# Mutating a Helical Minibinder and Reading Its Interface

The starting design was an 87-residue minibinder that lay with its third and fourth helices, and the loop between them, against a surface formed mostly by loops. That surface belonged to the target, chromosome 10 open reading frame 53 from Percomorphaceae.

Target sequence: MPANARVTLCYGPYKSNGVVGHRTFRLQGLQAALRARVHQCVLEETRDRNVVELVVSGEVVFSCDIKQLQFGGDGQLDPVCREAVAAVEKAY

Starting design: SMKKKFIKTLKKMLKSMDSVDSAVEAIDYFKEIRAKVSPKSKINMKRAINQMKSLKDAFLNGKITKDEFKEGQERIMQIVIKIVKGN

Backbone model:
């Protein structure tokens, strides 16, 4: 992974407590896993409900449903987070 | 064996992972398991303990629903079962 690697984490809203909104708790592990490997991880809200996309150099390199992500942690026990990091590394 | 005892107990606990009490019980048991596994597995057991604590705090702070809390506890338990099987 290059020392100056940069990824944009694009995430849509999802329903919780009967309310659809932008929330980051399900992203906590993914953010931690990415930030351990890249120089910069920037969050960007999108309108695509339930969709998480990782963008490197203007290209989407990984996509998942936010409900596939585990809750909390550093992402190291979540196979979706590990797959996401691998996709970002391959983009470089 | 110790591994089989841990797995049997974890599978039993998995059937009722839906409360703050079950999360606290799981954390205490994960600490017992962590004390008796290999160094690599100890690292992953610590991660599982921290993840369960974070999940419990999120539920208590109203950041996730009870159904999400139950799902999260069950996922952590499945991970811990895999850690023990691979020890």
């Amino acid at each position: 992974m290059p020392a100056n690697a940069r990824v944009t984490l694009c995430y849509g809203p999802y329903k919780s407590n009967g309310v659809v909104g932008h929330r980051t708790f399900r992203l906590q592990g993914l953010q931690a896993a990415l930030r351990a490997r890249v120089h910069q991880c920037v969050l960007e809200e999108t309108r695509d409900r339930n969709v998480v996309e990782l963008v490197v150099s203007g290209e989407v390199v990984f996509s998942c449903d936010i409900k596939q992500l585990q809750f909390g942690g550093d992402g190291q026990l979540d196979p979706v987070c590990r797959e996401a990091v691998a996709a970002v590394e391959k983009a470089y | 064996s110790m591994k089989k005892k841990f797995i049997k107990t974890l599978k039993k606990m998995l059937k009722s992972m839906d409360s703050v009490d079950s999360a606290v019980e799981a954390i205490d048991y994960f600490k017992e398991i962590r004390a008796k596994v290999s160094p690599k597995s100890k690292i992953n057991m610590k991660r599982a303990i921290n993840q369960m604590k974070s999940l419990k705090d999120a539920f208590l702070n109203g950041k996730i629903t009870k159904d999400e809390f139950k799902e999260g506890q069950e996922r952590i338990m499945q991970i811990v079962i895999k850690i023990v099987k691979g020890n």

The binder's L55, A58 and I64 covered an aromatic patch formed by target F25 and F71, while its N44, R47 and I79 gathered around target L77. Salt bridges joined binder R47 to target D74 and binder E71 to target R26, and the binder's Q51, E68 and R75 supplied hydrogen bonds.

All structures and binding changes described here were predicted by computation, not observed in experiments. Each design was made from the best one so far, called the incumbent, and compared with it. Mutations always refer to the binder.

## Design 1: T9I

T9I left the modelled interaction about as strong as before. Neither threonine nor the more hydrophobic isoleucine kept up any contact with the target from this position in helix 1. The starting design remained the incumbent.

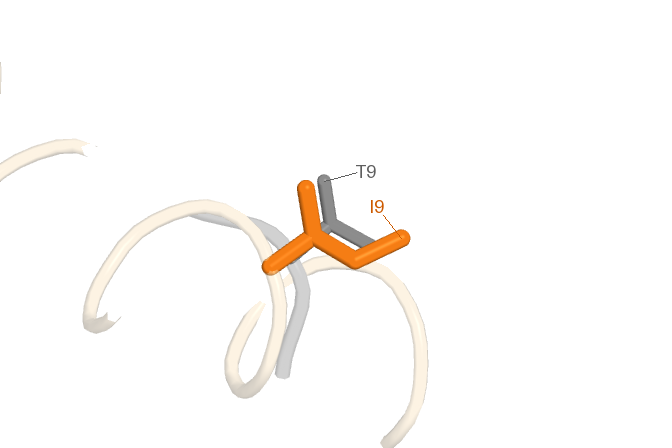
T9I, with the old side chain in gray and the new in orange; target residues, blue in close-ups, are too distant to appear here. Dashes in these pictures mark polar contacts in a single prediction; the text goes by what most predictions agree on, which may be fewer bonds.

## Design 2: N44Y/S54N/E71D

With N44Y/S54N/E71D, the modelled interaction became far weaker, and the binder could not be placed reliably. In helix 3, N44 had rested against target L77 and S54 had only grazed the surface. In helix 4, E71 had paired with target R26 and touched F71. The shorter aspartate may have fallen short of R26, or tyrosine may have crowded L77, but the effects could not be separated.

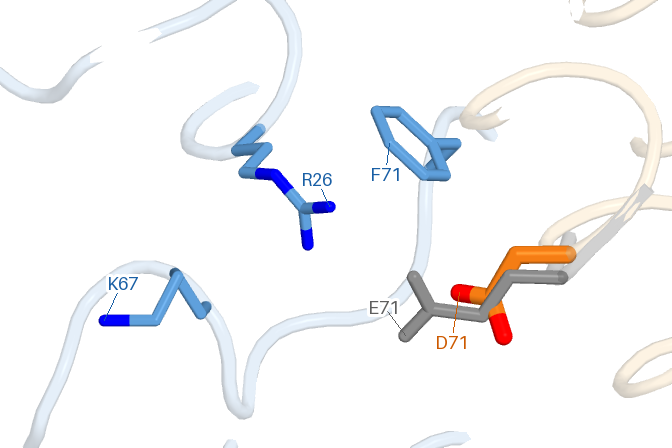
E71D, shown with target R26, K67 and F71.

## Design 3: E74Q

The modelled interaction was essentially unchanged by E74Q. This helix 4 position had no lasting contact with the target before or after, so its negative charge appeared to matter little. The mutation was not kept.

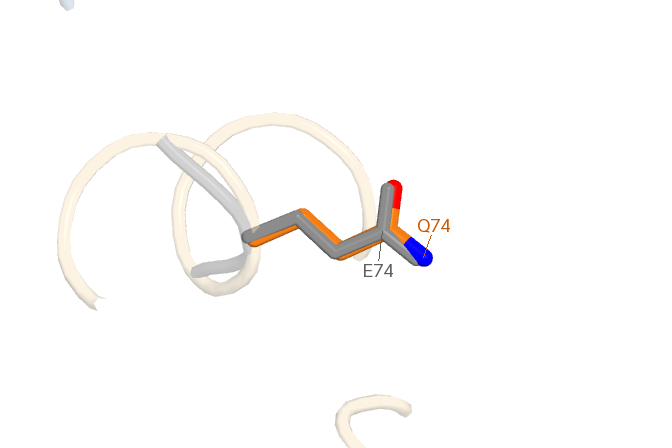
E74Q, with no target residue near enough to be drawn.

## Design 4: I79T

I79T made the modelled interaction stronger, and this design became the incumbent. Both isoleucine and threonine leaned on target L77 from helix 4, so the contacts did not explain the gain. Possibly a smaller, more polar side chain with the same branching suited this spot better.

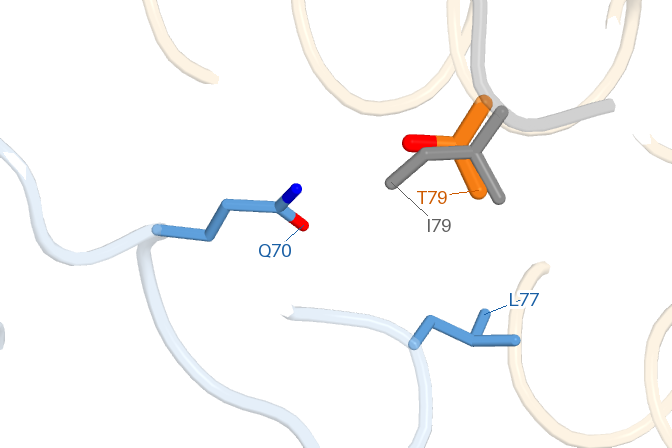
I79T beside target Q70 and L77.

## Design 5: R75K

After R75K, the modelled interaction stayed about level, and arginine was retained. From helix 4, R75 had hydrogen-bonded to the backbone of target K67, Q68 and L69 and lain against Q70, whereas lysine held no stable contact. Arginine had also been close to the positive target R26, so relief from repulsion may have offset the lost bonds.

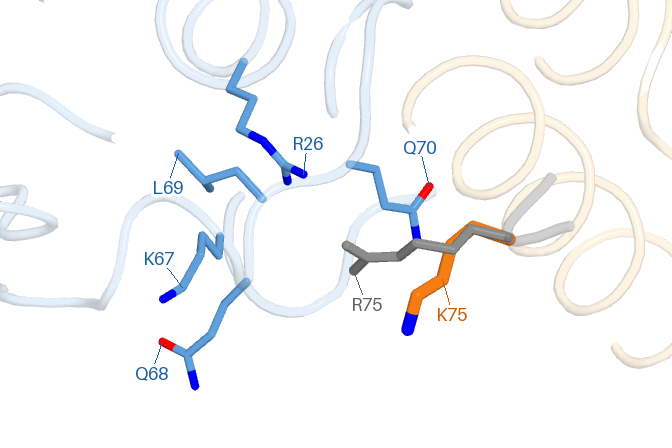
R75K with target R26, K67, Q68, L69 and Q70.

## Design 6: R47M/Q51V/S54L

R47M/Q51V/S54L greatly weakened the modelled interaction and left no dependable binding arrangement. In the incumbent's helix 3, R47 paired with target D74, Q51 hydrogen-bonded to target Q70 and the F71 backbone, and S54 bonded to target Q28. The hydrophobic replacements could not supply those polar links, which probably explained the loss, though no single mutation could be blamed.

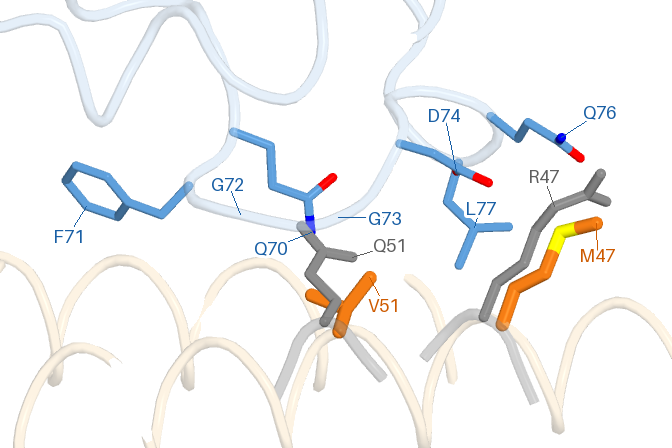
Q51V and R47M against target Q70 through D74, Q76 and L77.

## Design 7: I64V/E71R/I83L

The modelled interaction was much weaker with I64V/E71R/I83L, and the binder's position became uncertain. Loop residue I64 had covered target F25 and F71, while I83 in helix 4 had scarcely reached target L77. E71R put a positive charge where glutamate had paired with target R26. Repulsion was a plausible cause, although the smaller valine may also have contributed.

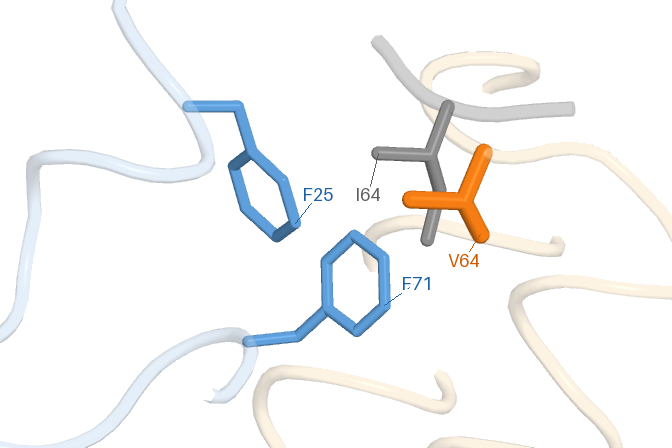
I64V next to target F25 and F71.

## Design 8: R47D

R47D alone made the modelled interaction far weaker, with no trustworthy placement of the binder. Arginine had formed the salt bridge to target D74 and stretched along Q76 and L77. Aspartate is short and negative, so it probably gave up that surface contact while turning attraction into repulsion.

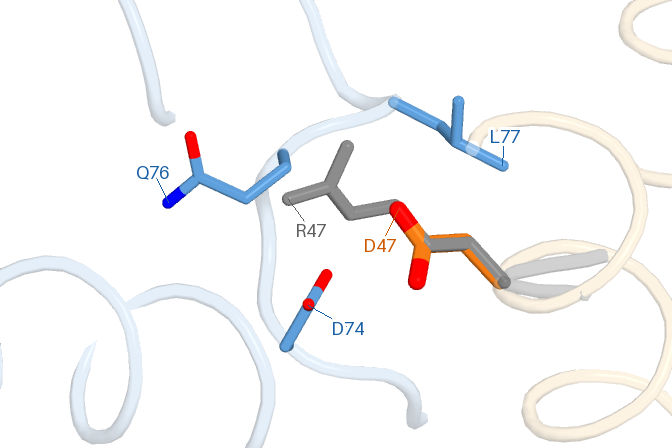
R47D laid onto the incumbent's pose, with target D74, Q76 and L77.

## Design 9: N44W

Under N44W, the modelled interaction weakened sharply, and no clear bound arrangement emerged. Asparagine had sat against target L77. A neighbouring leucine might seem to invite a large hydrophobic group, but the result suggested that there was too little room for tryptophan's fused rings.

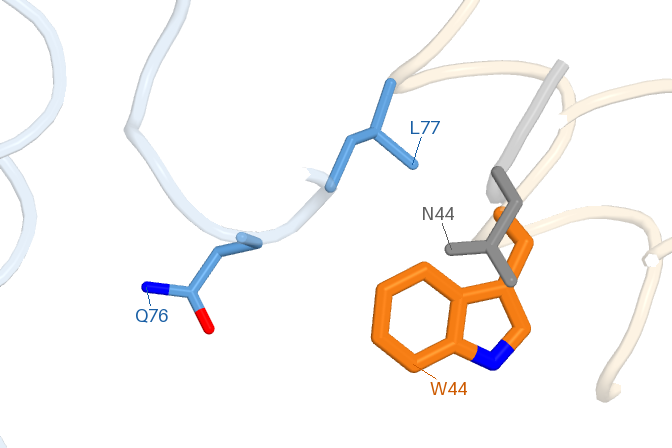
N44W near target Q76 and L77.

## Design 10: A58L/I64L/E68R

A58L/I64L/E68R gave a far weaker modelled interaction and an unreliable complex. A58 in helix 3 had touched target F25, and I64 had touched both F25 and F71. E68 in helix 4 had hydrogen-bonded to target S16 while lying against F71. Arginine could not accept a hydrogen bond as glutamate did, though the leucines may also have fitted the aromatic patch poorly.

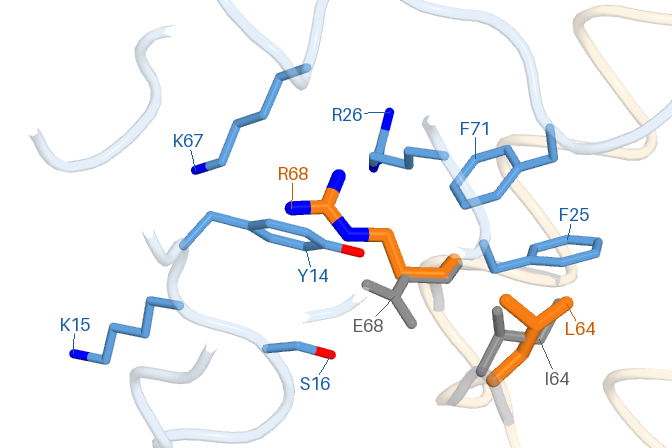
E68R and I64L laid onto the incumbent's pose, with target residues including S16, F25, R26 and F71.

## Design 11: Q51N/A58V/I64L

Combining Q51N/A58V/I64L weakened the modelled interaction greatly. Asparagine, one carbon shorter than glutamine, lost the hydrogen bonds to target Q70 and the F71 backbone and only skimmed the surface. V58 still met target F25, but L64 reached only target F71, and binder E71 lost touch with that ring. The missing bonds were a likely contributor, although these conservative changes were not isolated here.

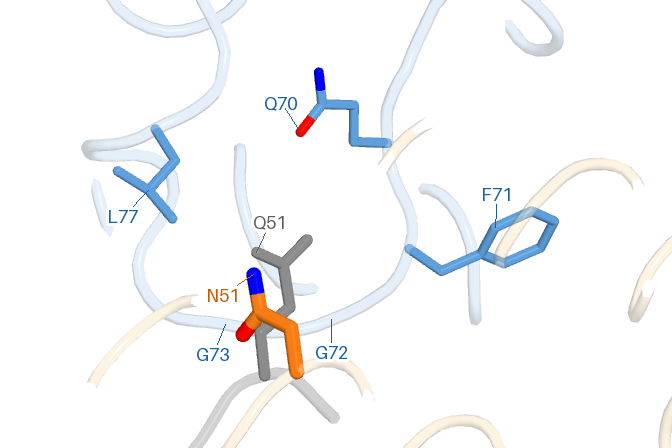
Q51N with target Q70, F71, G72, G73 and L77.

## Design 12: R47D/S54W/E71I

The modelled interaction got much weaker with R47D/S54W/E71I, and the binder had no well-defined position. The mutations removed the partners of target D74 and R26 and put a bulky ring where serine had bonded to target Q28. Since R47D had been very damaging alone, this design revealed little about the other two mutations.

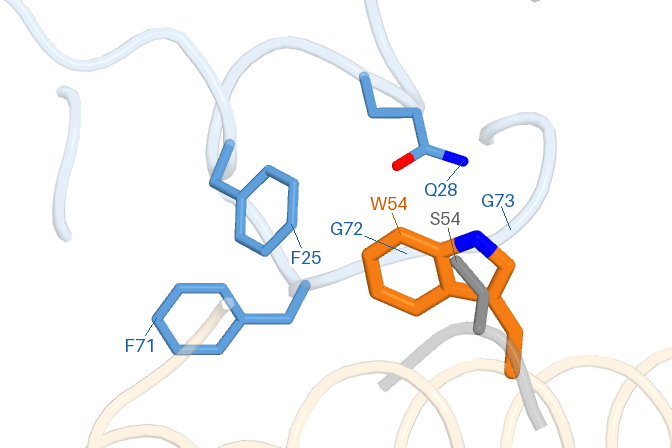
S54W among target F25, Q28, F71, G72 and G73.

## Design 13: E68T

E68T left the modelled interaction far weaker and the binding geometry in doubt. Glutamate had reached target S16 and rested on F71. Threonine can also form hydrogen bonds, but it is uncharged and was probably too short to span the same distance.

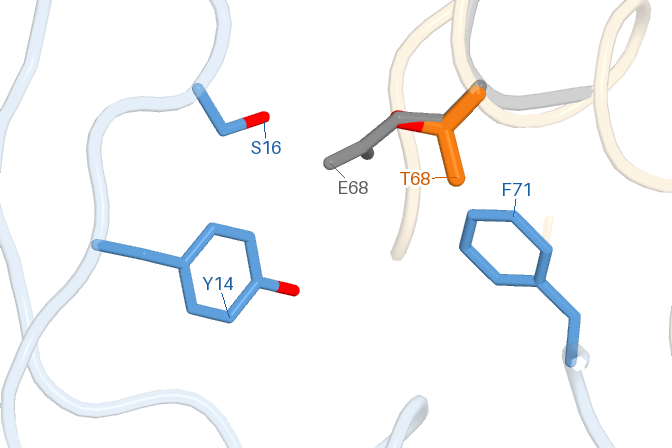
E68T laid onto the incumbent's pose, with target Y14, S16 and F71.

## Design 14: S54Q

With S54Q, the modelled interaction became far stronger. Glutamine kept serine's hydrogen bond to target Q28 and added another to the backbone of target G73. Glycine leaves its backbone accessible, and the longer side chain apparently carried an amide within reach of it. The new incumbent contained S54Q/I79T.

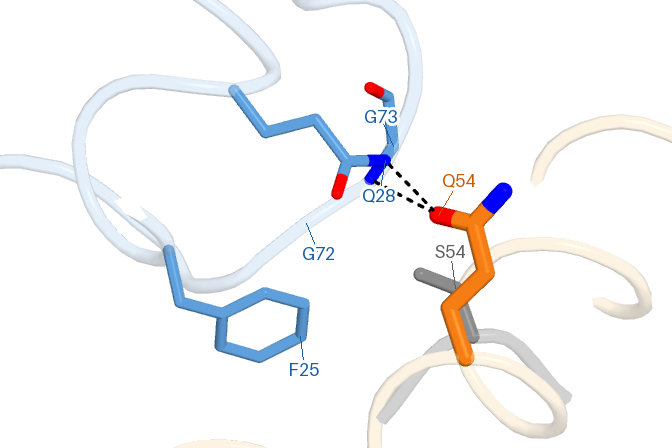
S54Q with target F25, Q28, G72 and G73.

## Design 15: E68S

E68S made the modelled interaction much weaker, and the binder could not be positioned with confidence. As with threonine, a short hydroxyl side chain did not substitute for glutamate at target S16 and F71. The two results together pointed to a need for length, negative charge or both.

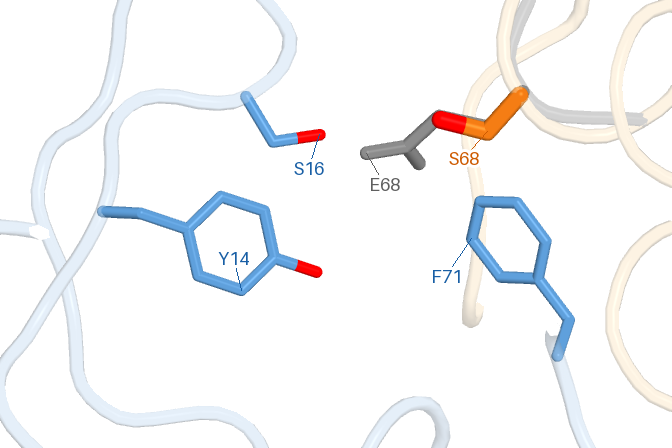
E68S laid onto the incumbent's pose, beside target Y14, S16 and F71.

## Design 16: I7P/A58I/Q73S

The modelled interaction grew stronger with I7P/A58I/Q73S, and all three mutations joined the incumbent. Where alanine had touched only target F25, I58 lay against both F25 and F71. Nearby contacts shifted: binder K63 in the loop met target F25 as binder I64 left it, Q54 lost its bond to target Q28, and E71 came away from target F71.

Position 7 in helix 1 and position 73 in helix 4 had no persistent target contact before or after. Fuller coverage of the aromatic patch was therefore a reasonable explanation, but A58I was not tested alone. Proline tends to disrupt helices, so its retention was no evidence that it helped.

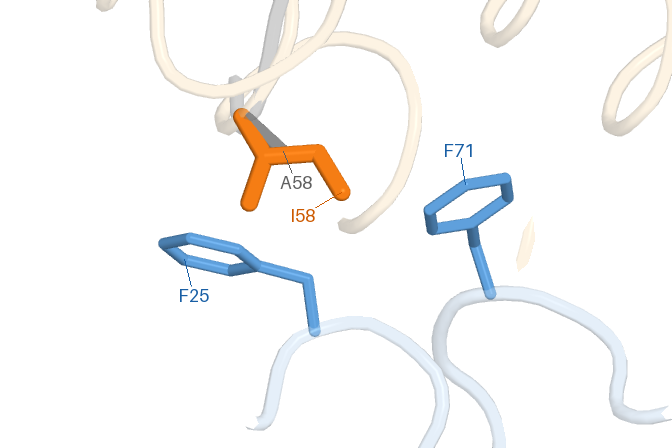
A58I beside target F25 and F71.

## Design 17: Q51F/E68D/E71N

Q51F/E68D/E71N produced a far weaker modelled interaction, without a credible bound position. Phenylalanine lacked the amide that had bonded to target Q70 and F71, aspartate shortened the reach toward target S16, and asparagine removed the charge facing target R26. Any of these could have contributed.

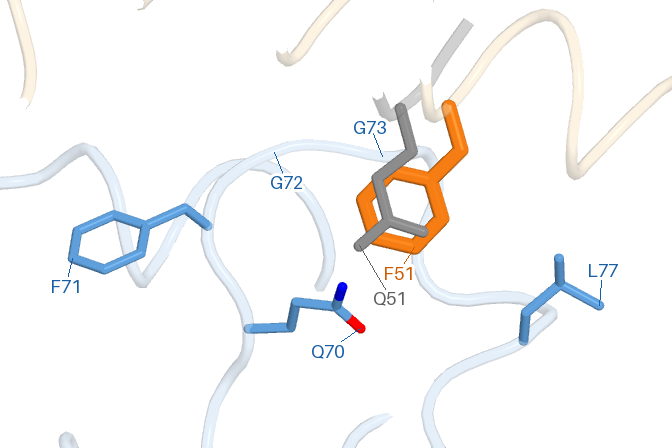
Q51F against target Q70, F71, G72, G73 and L77.

## Design 18: Q51S

The modelled interaction was weaker after Q51S. Serine only brushed target G72 and G73, where glutamine had nestled, and the hydrogen bonds to target Q70 and the F71 backbone disappeared. This single change suggested that a polar group here also needed enough length to reach its partners.

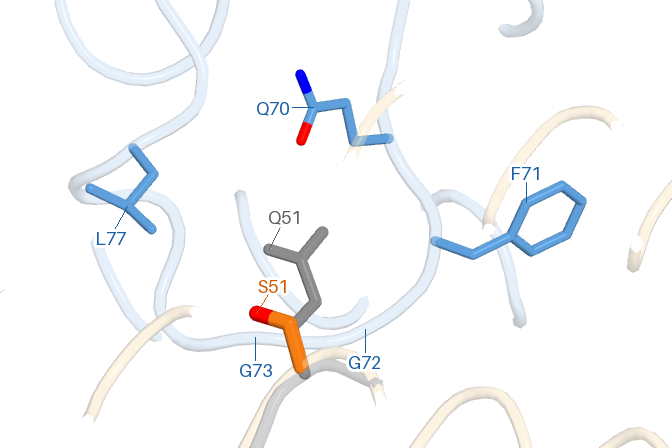
Q51S near target Q70, F71, G72, G73 and L77.

## Design 19: R47T/Q51W/T79R

R47T/Q51W/T79R made the modelled interaction far weaker. T47 still touched target L77 but lost D74 and Q76. W51 spread over the target loop and kept the bond to the F71 backbone, though not the one to Q70. New hydrogen bonds ran from R79 to the backbone of target L77 and from R75 to that of target L69. These apparently did not make up for the losses, among which the salt bridge was a likely but unisolated factor.

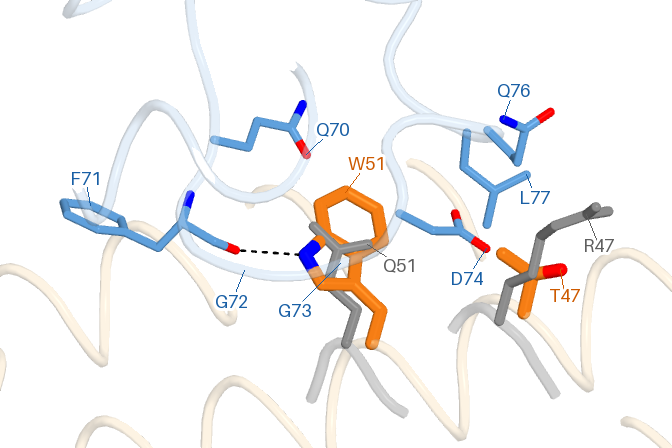
Q51W and R47T with target Q70 through D74, Q76 and L77.

## The final design

Design 16 was the best overall. It carried I7P/S54Q/A58I/Q73S/I79T, its interface was predicted with confidence, and its modelled interaction was far stronger than that of the starting design.

Final sequence: SMKKKFPKTLKKMLKSMDSVDSAVEAIDYFKEIRAKVSPKSKINMKRAINQMKQLKDIFLNGKITKDEFKEGSERIMQTVIKIVKGN

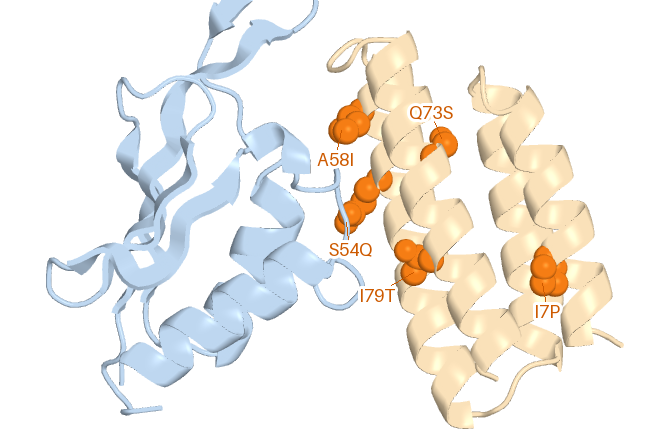
The whole final complex, with the target in pale blue, the binder in pale orange and the side chains that differ from the start as orange spheres.

## What this target wants from a binder

The predictions favored long polar side chains on helix 3, facing the target loop from Q70 to L77. These were arginine at 47 for target D74, glutamine at 51 for target Q70 and the F71 backbone, and glutamine at 54 for the target G73 backbone. On helix 4, they favored glutamate at 68 for target S16. Glutamate at 71 for target R26 also looked worth keeping, though it was changed only alongside other residues.

Over target F25 and F71, the best-scoring arrangement placed hydrophobic side chains at binder positions 55, 58 and 64, with the evidence for I58 coming from a combined design. Beside target L77, the predictions preferred modest polar residues: asparagine over tryptophan at 44, and threonine over isoleucine at 79.

The predictions argued against reversing the charge at 47, shortening 51 or 68, adding a large ring at 44, or replacing several polar contacts at once. Single mutations away from the interface made little difference, and so did exchanging the well-connected R75 for lysine, a reminder that a residue's contacts alone did not establish its importance.